The starting design was a 115-residue nanobody seated against a helix and the N-terminal strand of bacterial phosphinothricin acetyltransferase.

Target sequence: MLIKKLLPEHWESVKKIYELGIATGLATFETQVPDWNNWDEKHLPFGRLVCIIDERVAGWVAISSVSSRDVYKGIAEISIYIHPSFKGLGIGFVLLNNVISESEENGIWTLQAGIFEENKSSYRLHEKAGFRKVGYRENLGQVNNQWHNIILFERRSKLVGFNLI

Starting nanobody: QVQLQESGGGLVQAGGSLRLSCAVSGITRPFRLKYWYRQAPGKQRELVAIINIDGSTEYADSAKGRFTISRDNTKNTVYLQMDNLKPEDTAVYYCNAQKLFEQYWGQGTQVTVSS

Predicted starting complex, target first:
Amino acid sequence: MLIKKLLPEHWESVKKIYELGIATGLATFETQVPDWNNWDEKHLPFGRLVCIIDERVAGWVAISSVSSRDVYKGIAEISIYIHPSFKGLGIGFVLLNNVISESEENGIWTLQAGIFEENKSSYRLHEKAGFRKVGYRENLGQVNNQWHNIILFERRSKLVGFNLI
Amino acid sequence: QVQLQESGGGLVQAGGSLRLSCAVSGITRPFRLKYWYRQAPGKQRELVAIINIDGSTEYADSAKGRFTISRDNTKNTVYLQMDNLKPEDTAVYYCNAQKLFEQYWGQGTQVTVSS
């Protein structure tokens, strides 16, 4: 498997994987995928990766700012999606560990994720990657007429965002 | 320059065990992720196991319960312990790492499991 920067040439595959994730009802409150320009504008220009297996995009990860306030510029939220046909696991683990590394190289000191309680695989993935559960949000919103509890995860970098002498 | 070198392959009877090693040289910092792959004759290279710098692991379904990946960051070495080997495990085993979108591969070590 090969990790590459997510580029416009990957968009059709990224869009398809995102659509499949939305269709599960377990991944997001979003009901449709934006166009490329809107997606590109909402996500940071770094920390956007695809996993390639047999010349196919098997999954993607990207990060976005959580606030317009400058004091929170080092905080980003993760979105990660794996194509359901790519078994054998480890794609999520690989993507998450690579985005952690790239985020730290670009000054991100905290990564956050909001995970549907029902999404057990995503829960385990983030926990394994060193995220700490920092909250439980009751019935935060609904999609497809179902209310969802959200597990809030956070990873504080041990490398970035410290006073240096 | 970065170099990966596998060792520990060989011929073993079914039900036996082997321990593969991968030594990494030419680096200033350990890779965060290290991988074992294998390639049987006439088949595509497939993932076997992954290990993070913190010691957490992932396994392919074919390896679960029989294979164990581990690492020694002070020696820049990764290991694959293979137990209860089967003829289907016969392959060239490759060590792999990735840094800055660049892939590094070892030359491979042959594992042959006789029935």
């Amino acid at each position: 498997m090969l990790i590459k920067k997510l580029l416009p040439e990957h968009w059709e595959s990224v869009k398809k994987i995102y659509e499949l994730g939305i269709a599960t009802g377990l991944a997001t409150f979003e009901t449709q995928v934006p166009d490329w320009n809107n997606w590109d504008e909402k996500h940071l220009p770094f920390g956007r990766l695809v996993c390639i297996i047999d010349e196919r995009v098997a999954g993607w990860v990207a990060i976005s700012s959580v606030s317009s306030r400058d004091v929170y510029k080092g905080i980003a939220e993760i979105s990660i999606y794996i194509h359901p046909s790519f078994k054998g696991l480890g794609i999520g683990f690989v993507l998450l560990n690579n985005v952690i590394s790239e985020s730290e190289e670009n000054g991100i000191w905290t990564l956050q994720a909001g995970i549907f309680e029902e999404n057990k695989s995503s829960y385990r993935l983030h926990e394994k990657a060193g995220f700490r559960k920092v909250g439980y949000r009751e019935n935060l919103g609904q999609v497809n007429n179902q209310w969802h509890n959200i597990i809030l995860f956070e990873r504080r970098s041990k490398l970035v965002g410290f006073n240096l002498i | 320059q970065v170099q990966l070198q596998e060792s520990g392959g060989g011929l073993v009877q079914a039900g036996g065990s082997l321990r593969l090693s991968c030594a990494v040289s030419g680096i200033t910092r350990p890779f965060r992720l290290k991988y074992w792959y294998r390639q049987a004759p006439g088949k595509q290279r497939e993932l076997v196991a992954i290990i993070n710098i913190d010691g957490s692991t992932e396994y392919a379904d074919s390896a679960k319960g029989r294979f164990t990946i581990s690492r020694d960051n002070t020696k820049n070495t990764v290991y694959l312990q293979m137990d209860n080997l089967k003829p289907e495990d016969t392959a060239v085993y490759y060590c792999n790492a990735q840094k800055l979108f660049e892939q590094y591969w070892g030359q491979g070590t042959q594992v042959t499991v006789s029935s």

Numbering is sequential along each chain, not by an antibody scheme. The binder's CDR1 lay along target helix residues V94, N97 and S101, while CDR2 gathered around target F93 and reached K128. CDR3 covered target L2, I3, K4 and L49, and the binder's framework Y37 hydrogen-bonded to the backbone of target M1. Nothing was measured in a laboratory: every structure and effect described here was computed.

## Round 1: K99H

The first substitution replaced CDR3's K99, which had no lasting contact with the target. It was predicted to stabilize the complex greatly, and the variant became the current lead. H99 hydrogen-bonded to target E105, and its neighbor L100 settled against target N98 and S101, bonding to N98 through its backbone. This new hold on the helix probably outweighed the hydrogen bonds lost by binder T57 and Q98.

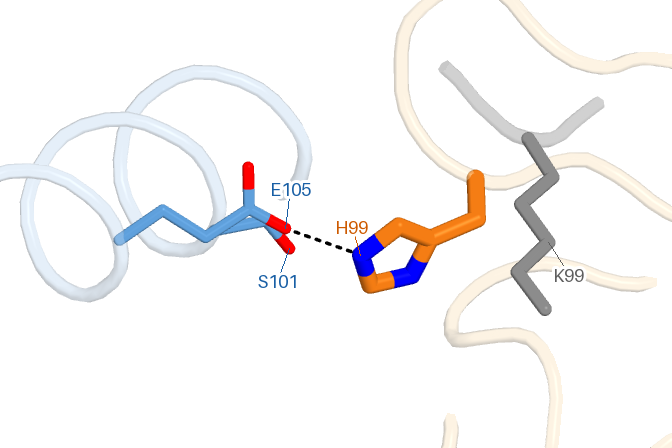
K99H near target S101 and E105, with the old side chain gray, the new one orange and target residues blue. Here and below, any dashes link polar atoms that lie close in one sampled model; the text follows the consensus of the predictions, so the two can differ.

## Round 2: K34M/E102D

Neither K34 in CDR1 nor E102 in CDR3 steadily touched the target. Replacing both was computed to be favorable, and the pair was carried forward. M34 and D102 made no lasting contacts either, but binder L33 reached target F93 and binder T57 regained its backbone bond to target K128. The benefit was presumably indirect and could not be assigned to either substitution.

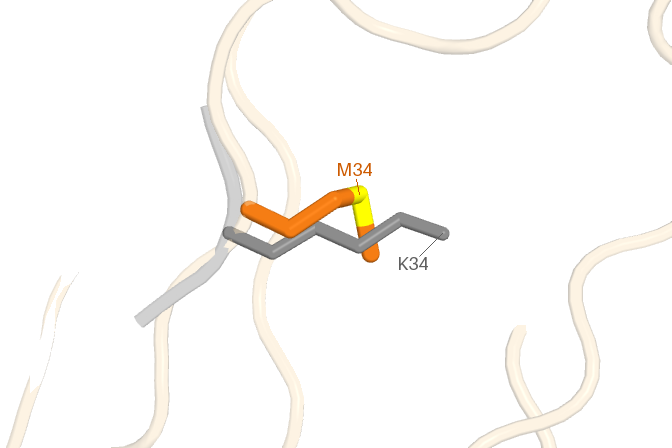
K34M, with no target residue near enough to be drawn.

## Round 3: I50Q/F101H

CDR2's I50 rested on target F93, and CDR3's F101 on target I3, K4, K5 and L49. Making both more polar was computed to be highly unfavorable, so the current lead stayed. The variant could not be placed reliably on the target. Lost hydrophobic packing was a plausible cause, though either site could have been responsible.

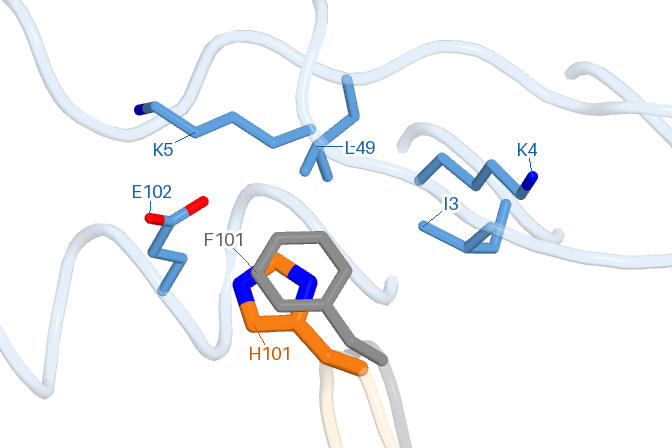
F101H laid onto the earlier design's pose, beside target I3, K4, K5 and L49.

## Round 4: Y35D/Q98G

These substitutions removed CDR1's Y35 from target V94 and CDR3's Q98 from target I3. Together they were predicted to destabilize the complex severely and were dropped. No dependable binding geometry emerged. A carboxylate beside a valine may have been costly, and glycine may have loosened the loop.

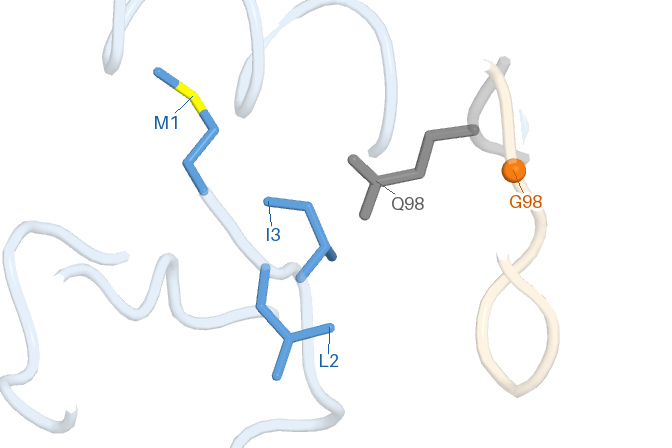
Q98G laid onto the earlier design's pose, near target M1, L2 and I3.

## Round 5: L100F/F101D

Binder L100 touched target N98 and E102, while binder F101 covered the N-terminal strand. The double substitution was computed to be strongly unfavorable and was discarded. F100 only grazed target I3 and E105, the backbone bond to target N98 was gone, and D101 found no regular partner. The tip of CDR3 seemed to have lost its seat.

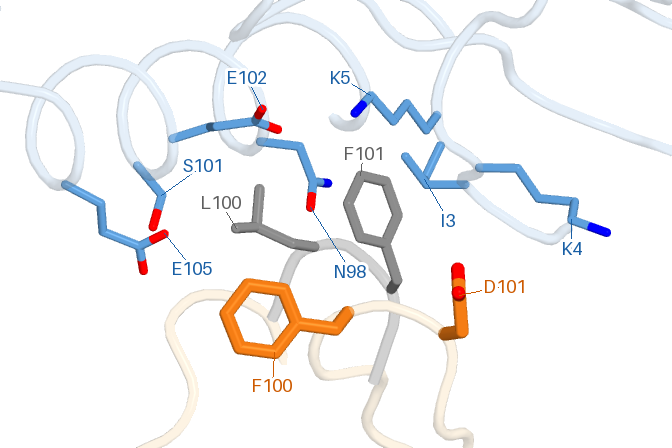
L100F/F101D among target I3, K4, K5, N98, E102 and E105.

## Round 6: L33M

In CDR1, L33 nestled against target F93, V94 and N97. Methionine there was predicted to destabilize the complex, and leucine was retained. M33 touched the same residues, but hydrogen bonds to target S101, E105 and N98 disappeared elsewhere. Leucine's branched shape may have positioned the surrounding loops better.

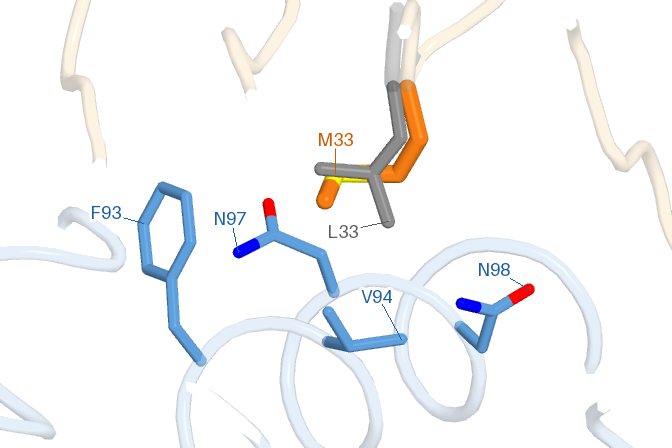
L33M against target F93, V94, N97 and N98.

## Round 7: S56A/F101E

CDR2's S56 touched target F93 and hydrogen-bonded to the backbone of target K128, and binder F101 still lay across the strand. This pair was computed to be favorable and entered the current lead. A56 fitted against target F93 and K128, while E101 lay along target K4 and bonded to the backbone of K5. Glutamate may suit this lysine-bearing edge and reach farther than the aspartate of round 5, but its share of the gain was not isolated.

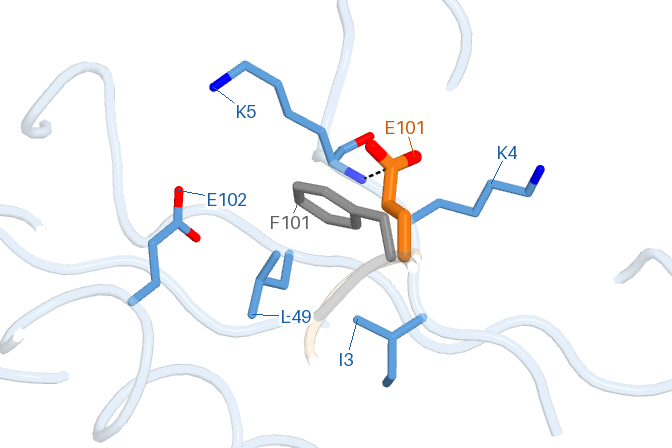
F101E beside target I3, K4, K5 and L49.

## Round 8: H99V/E101F

Binder H99 was bonded to target E105, and binder E101 to the backbone of target K5. Exchanging them for hydrophobic residues was predicted to destabilize the complex, leaving the current lead unchanged. F101 recovered its earlier contacts, but V99 had no consistent partner and binder L100 left target N98. The restored packing apparently did not repay the lost hydrogen bonds.

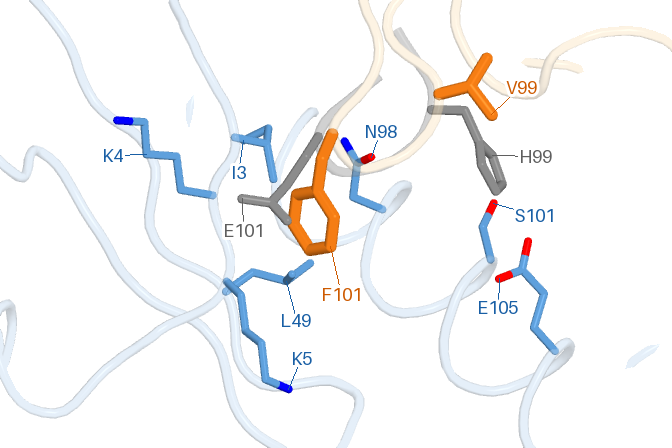
H99V/E101F with target I3, K4, K5, L49, N98 and E105.

## Round 9: R32G

CDR1's R32 hydrogen-bonded to target N97 and leaned on target I100, close to the like charge of target R155. Glycine was computed to be very unfavorable and was not kept. G32 made no sustained contact, binder L33 left target F93, and binder L100 left target N98. Arginine's contacts were likely worth more than any relief from repulsion.

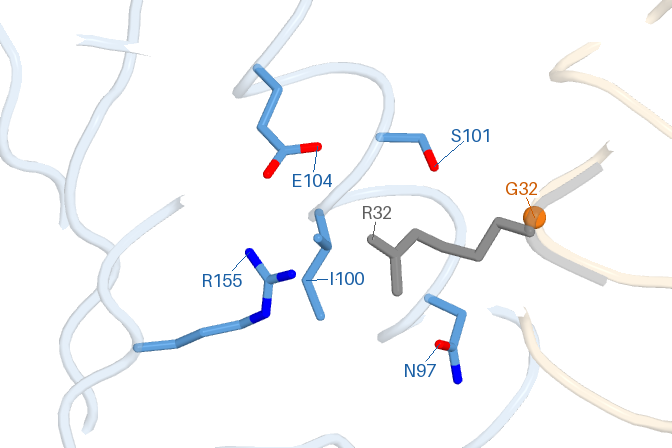
R32G facing target N97, I100, S101, E104 and R155.

## Round 10: R32W

The same arginine, lying against target N97 and I100, was next changed to tryptophan. This was predicted to destabilize the complex, though less than glycine, and R32 stayed. W32 kept the bond to target N97 and spread over I100, S101 and E104, yet binder L33 lost target F93 and binder L100 lost its backbone bond. The ring probably replaced arginine's local contacts while disturbing the wider fit.

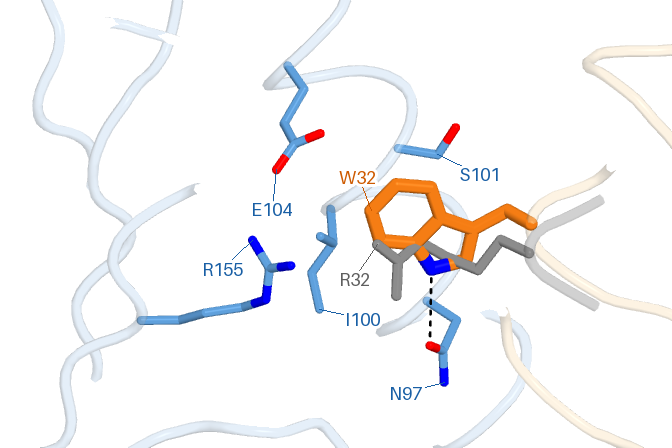
R32W alongside target N97, I100, S101, E104 and R155.

## Round 11: D54E

D54 in CDR2 had no persistent target contact. Lengthening it to glutamate was computed to be roughly neutral, and the current lead stood. E54 formed a salt bridge with target R155, but binder Y37 and E101 lost their bonds to the backbone of target M1 and K5. Gain and loss may have canceled.

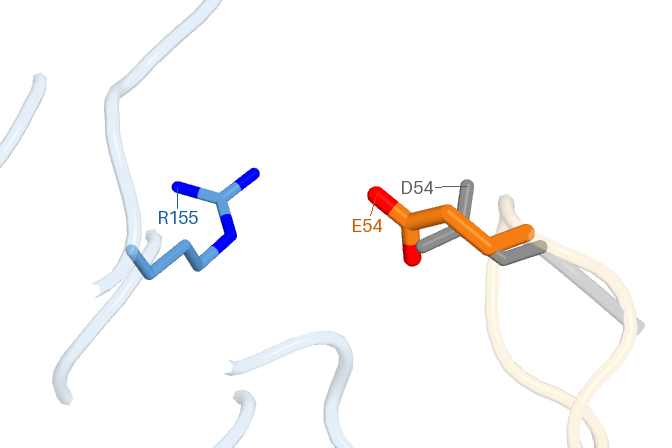
D54E next to target R155.

## Round 12: L33Y/L100T

Both binder leucines sat on the target helix, L33 against F93, V94 and N97, and L100 against N98 and E102. Their replacement was predicted to destabilize the complex sharply and was rejected. With no trustworthy placement of the variant, contacts could not explain the result. Tyrosine may have been too bulky for its site, or threonine too short.

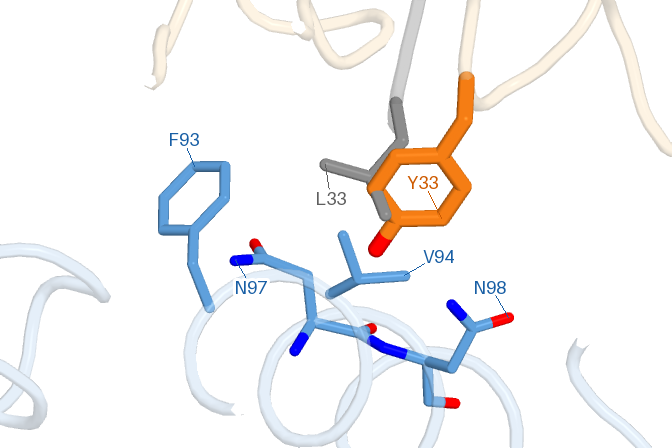
L33Y with target F93, V94, N97 and N98.

## Round 13: R32Y

Tyrosine took the place of binder R32, the partner of target N97 and I100. The substitution was computed to be strongly unfavorable and was set aside. Y32 touched target I100 and S101 and hydrogen-bonded to target R155, but no longer engaged N97. Glycine had also abandoned target N97, whereas the less damaging tryptophan had held it, suggesting that this contact mattered.

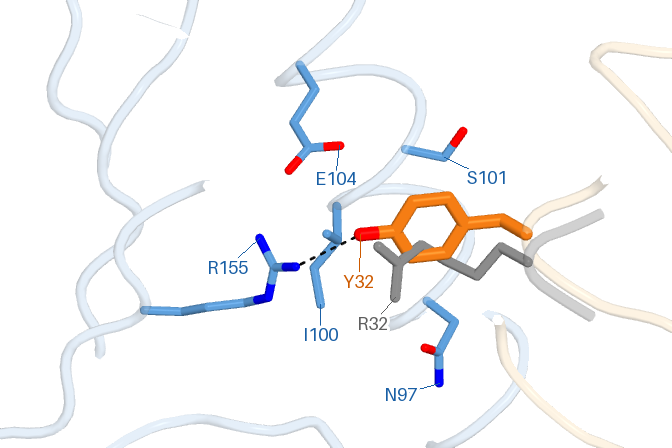
R32Y amid target N97, I100, S101, E104 and R155.

## Round 14: L33H/Y35F

In CDR1, L33 and Y35 shared target V94, with L33 also touching target F93 and N97. Changing both was predicted to destabilize the complex greatly, and neither change was adopted. H33 lost target F93, F35 kept target V94 and added M1, and binder R32 slipped off target N97 and I100. A polar ring may have fitted the hydrophobic patch poorly, although the two effects were not separated.

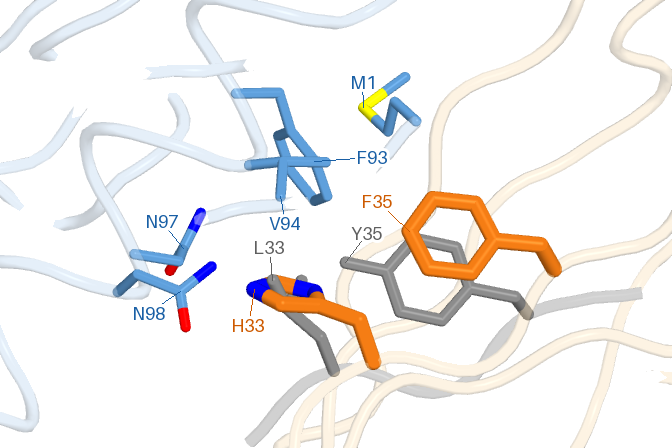
L33H/Y35F near target M1, F93, V94 and N97.

## Round 15: Q98T

By now CDR3's Q98 only brushed target M1 and I3. Threonine left the predicted stability essentially unchanged and was not carried forward. T98 had no enduring contact, and contacts elsewhere were both gained and lost. The glutamine side chain apparently contributed little at this stage.

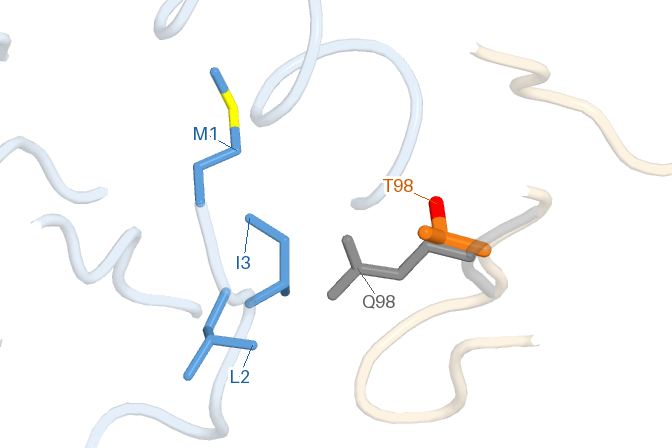
Q98T beside target M1, L2 and I3.

## The final design

The best design was the lead from round 7, carrying K34M/S56A/K99H/F101E/E102D. Together these substitutions were predicted to stabilize the complex greatly relative to the start, and the interface was modeled with confidence.

Final nanobody: QVQLQESGGGLVQAGGSLRLSCAVSGITRPFRLMYWYRQAPGKQRELVAIINIDGATEYADSAKGRFTISRDNTKNTVYLQMDNLKPEDTAVYYCNAQHLEDQYWGQGTQVTVSS

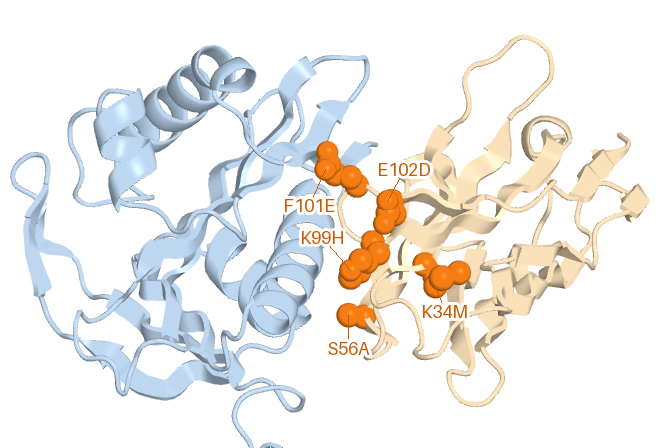
The whole final complex, with the target pale blue, the binder pale orange and side chains that differ from the start as orange spheres.

The predictions favored a binder that covered target F93 and V94 with a snug, largely hydrophobic surface, built here from L33, Y35, I50 and A56. Around it they favored polar anchors: binder R32 and N52 on target N97, binder E58 on target K128, and binder H99 on target E105, the clearest single gain. In CDR3, the best models also kept leucine at 100, its backbone bonded to target N98, and glutamate at 101 against target K4 and K5.

The predictions argued against glycine or aromatic rings at binder position 32 and against even a conservative replacement of L33. On evidence from paired substitutions only, they also disfavored polar replacements for I50, aspartate at 35 and changes to L100. An added contact, even a salt bridge, brought no assured benefit when existing hydrogen bonds were lost elsewhere.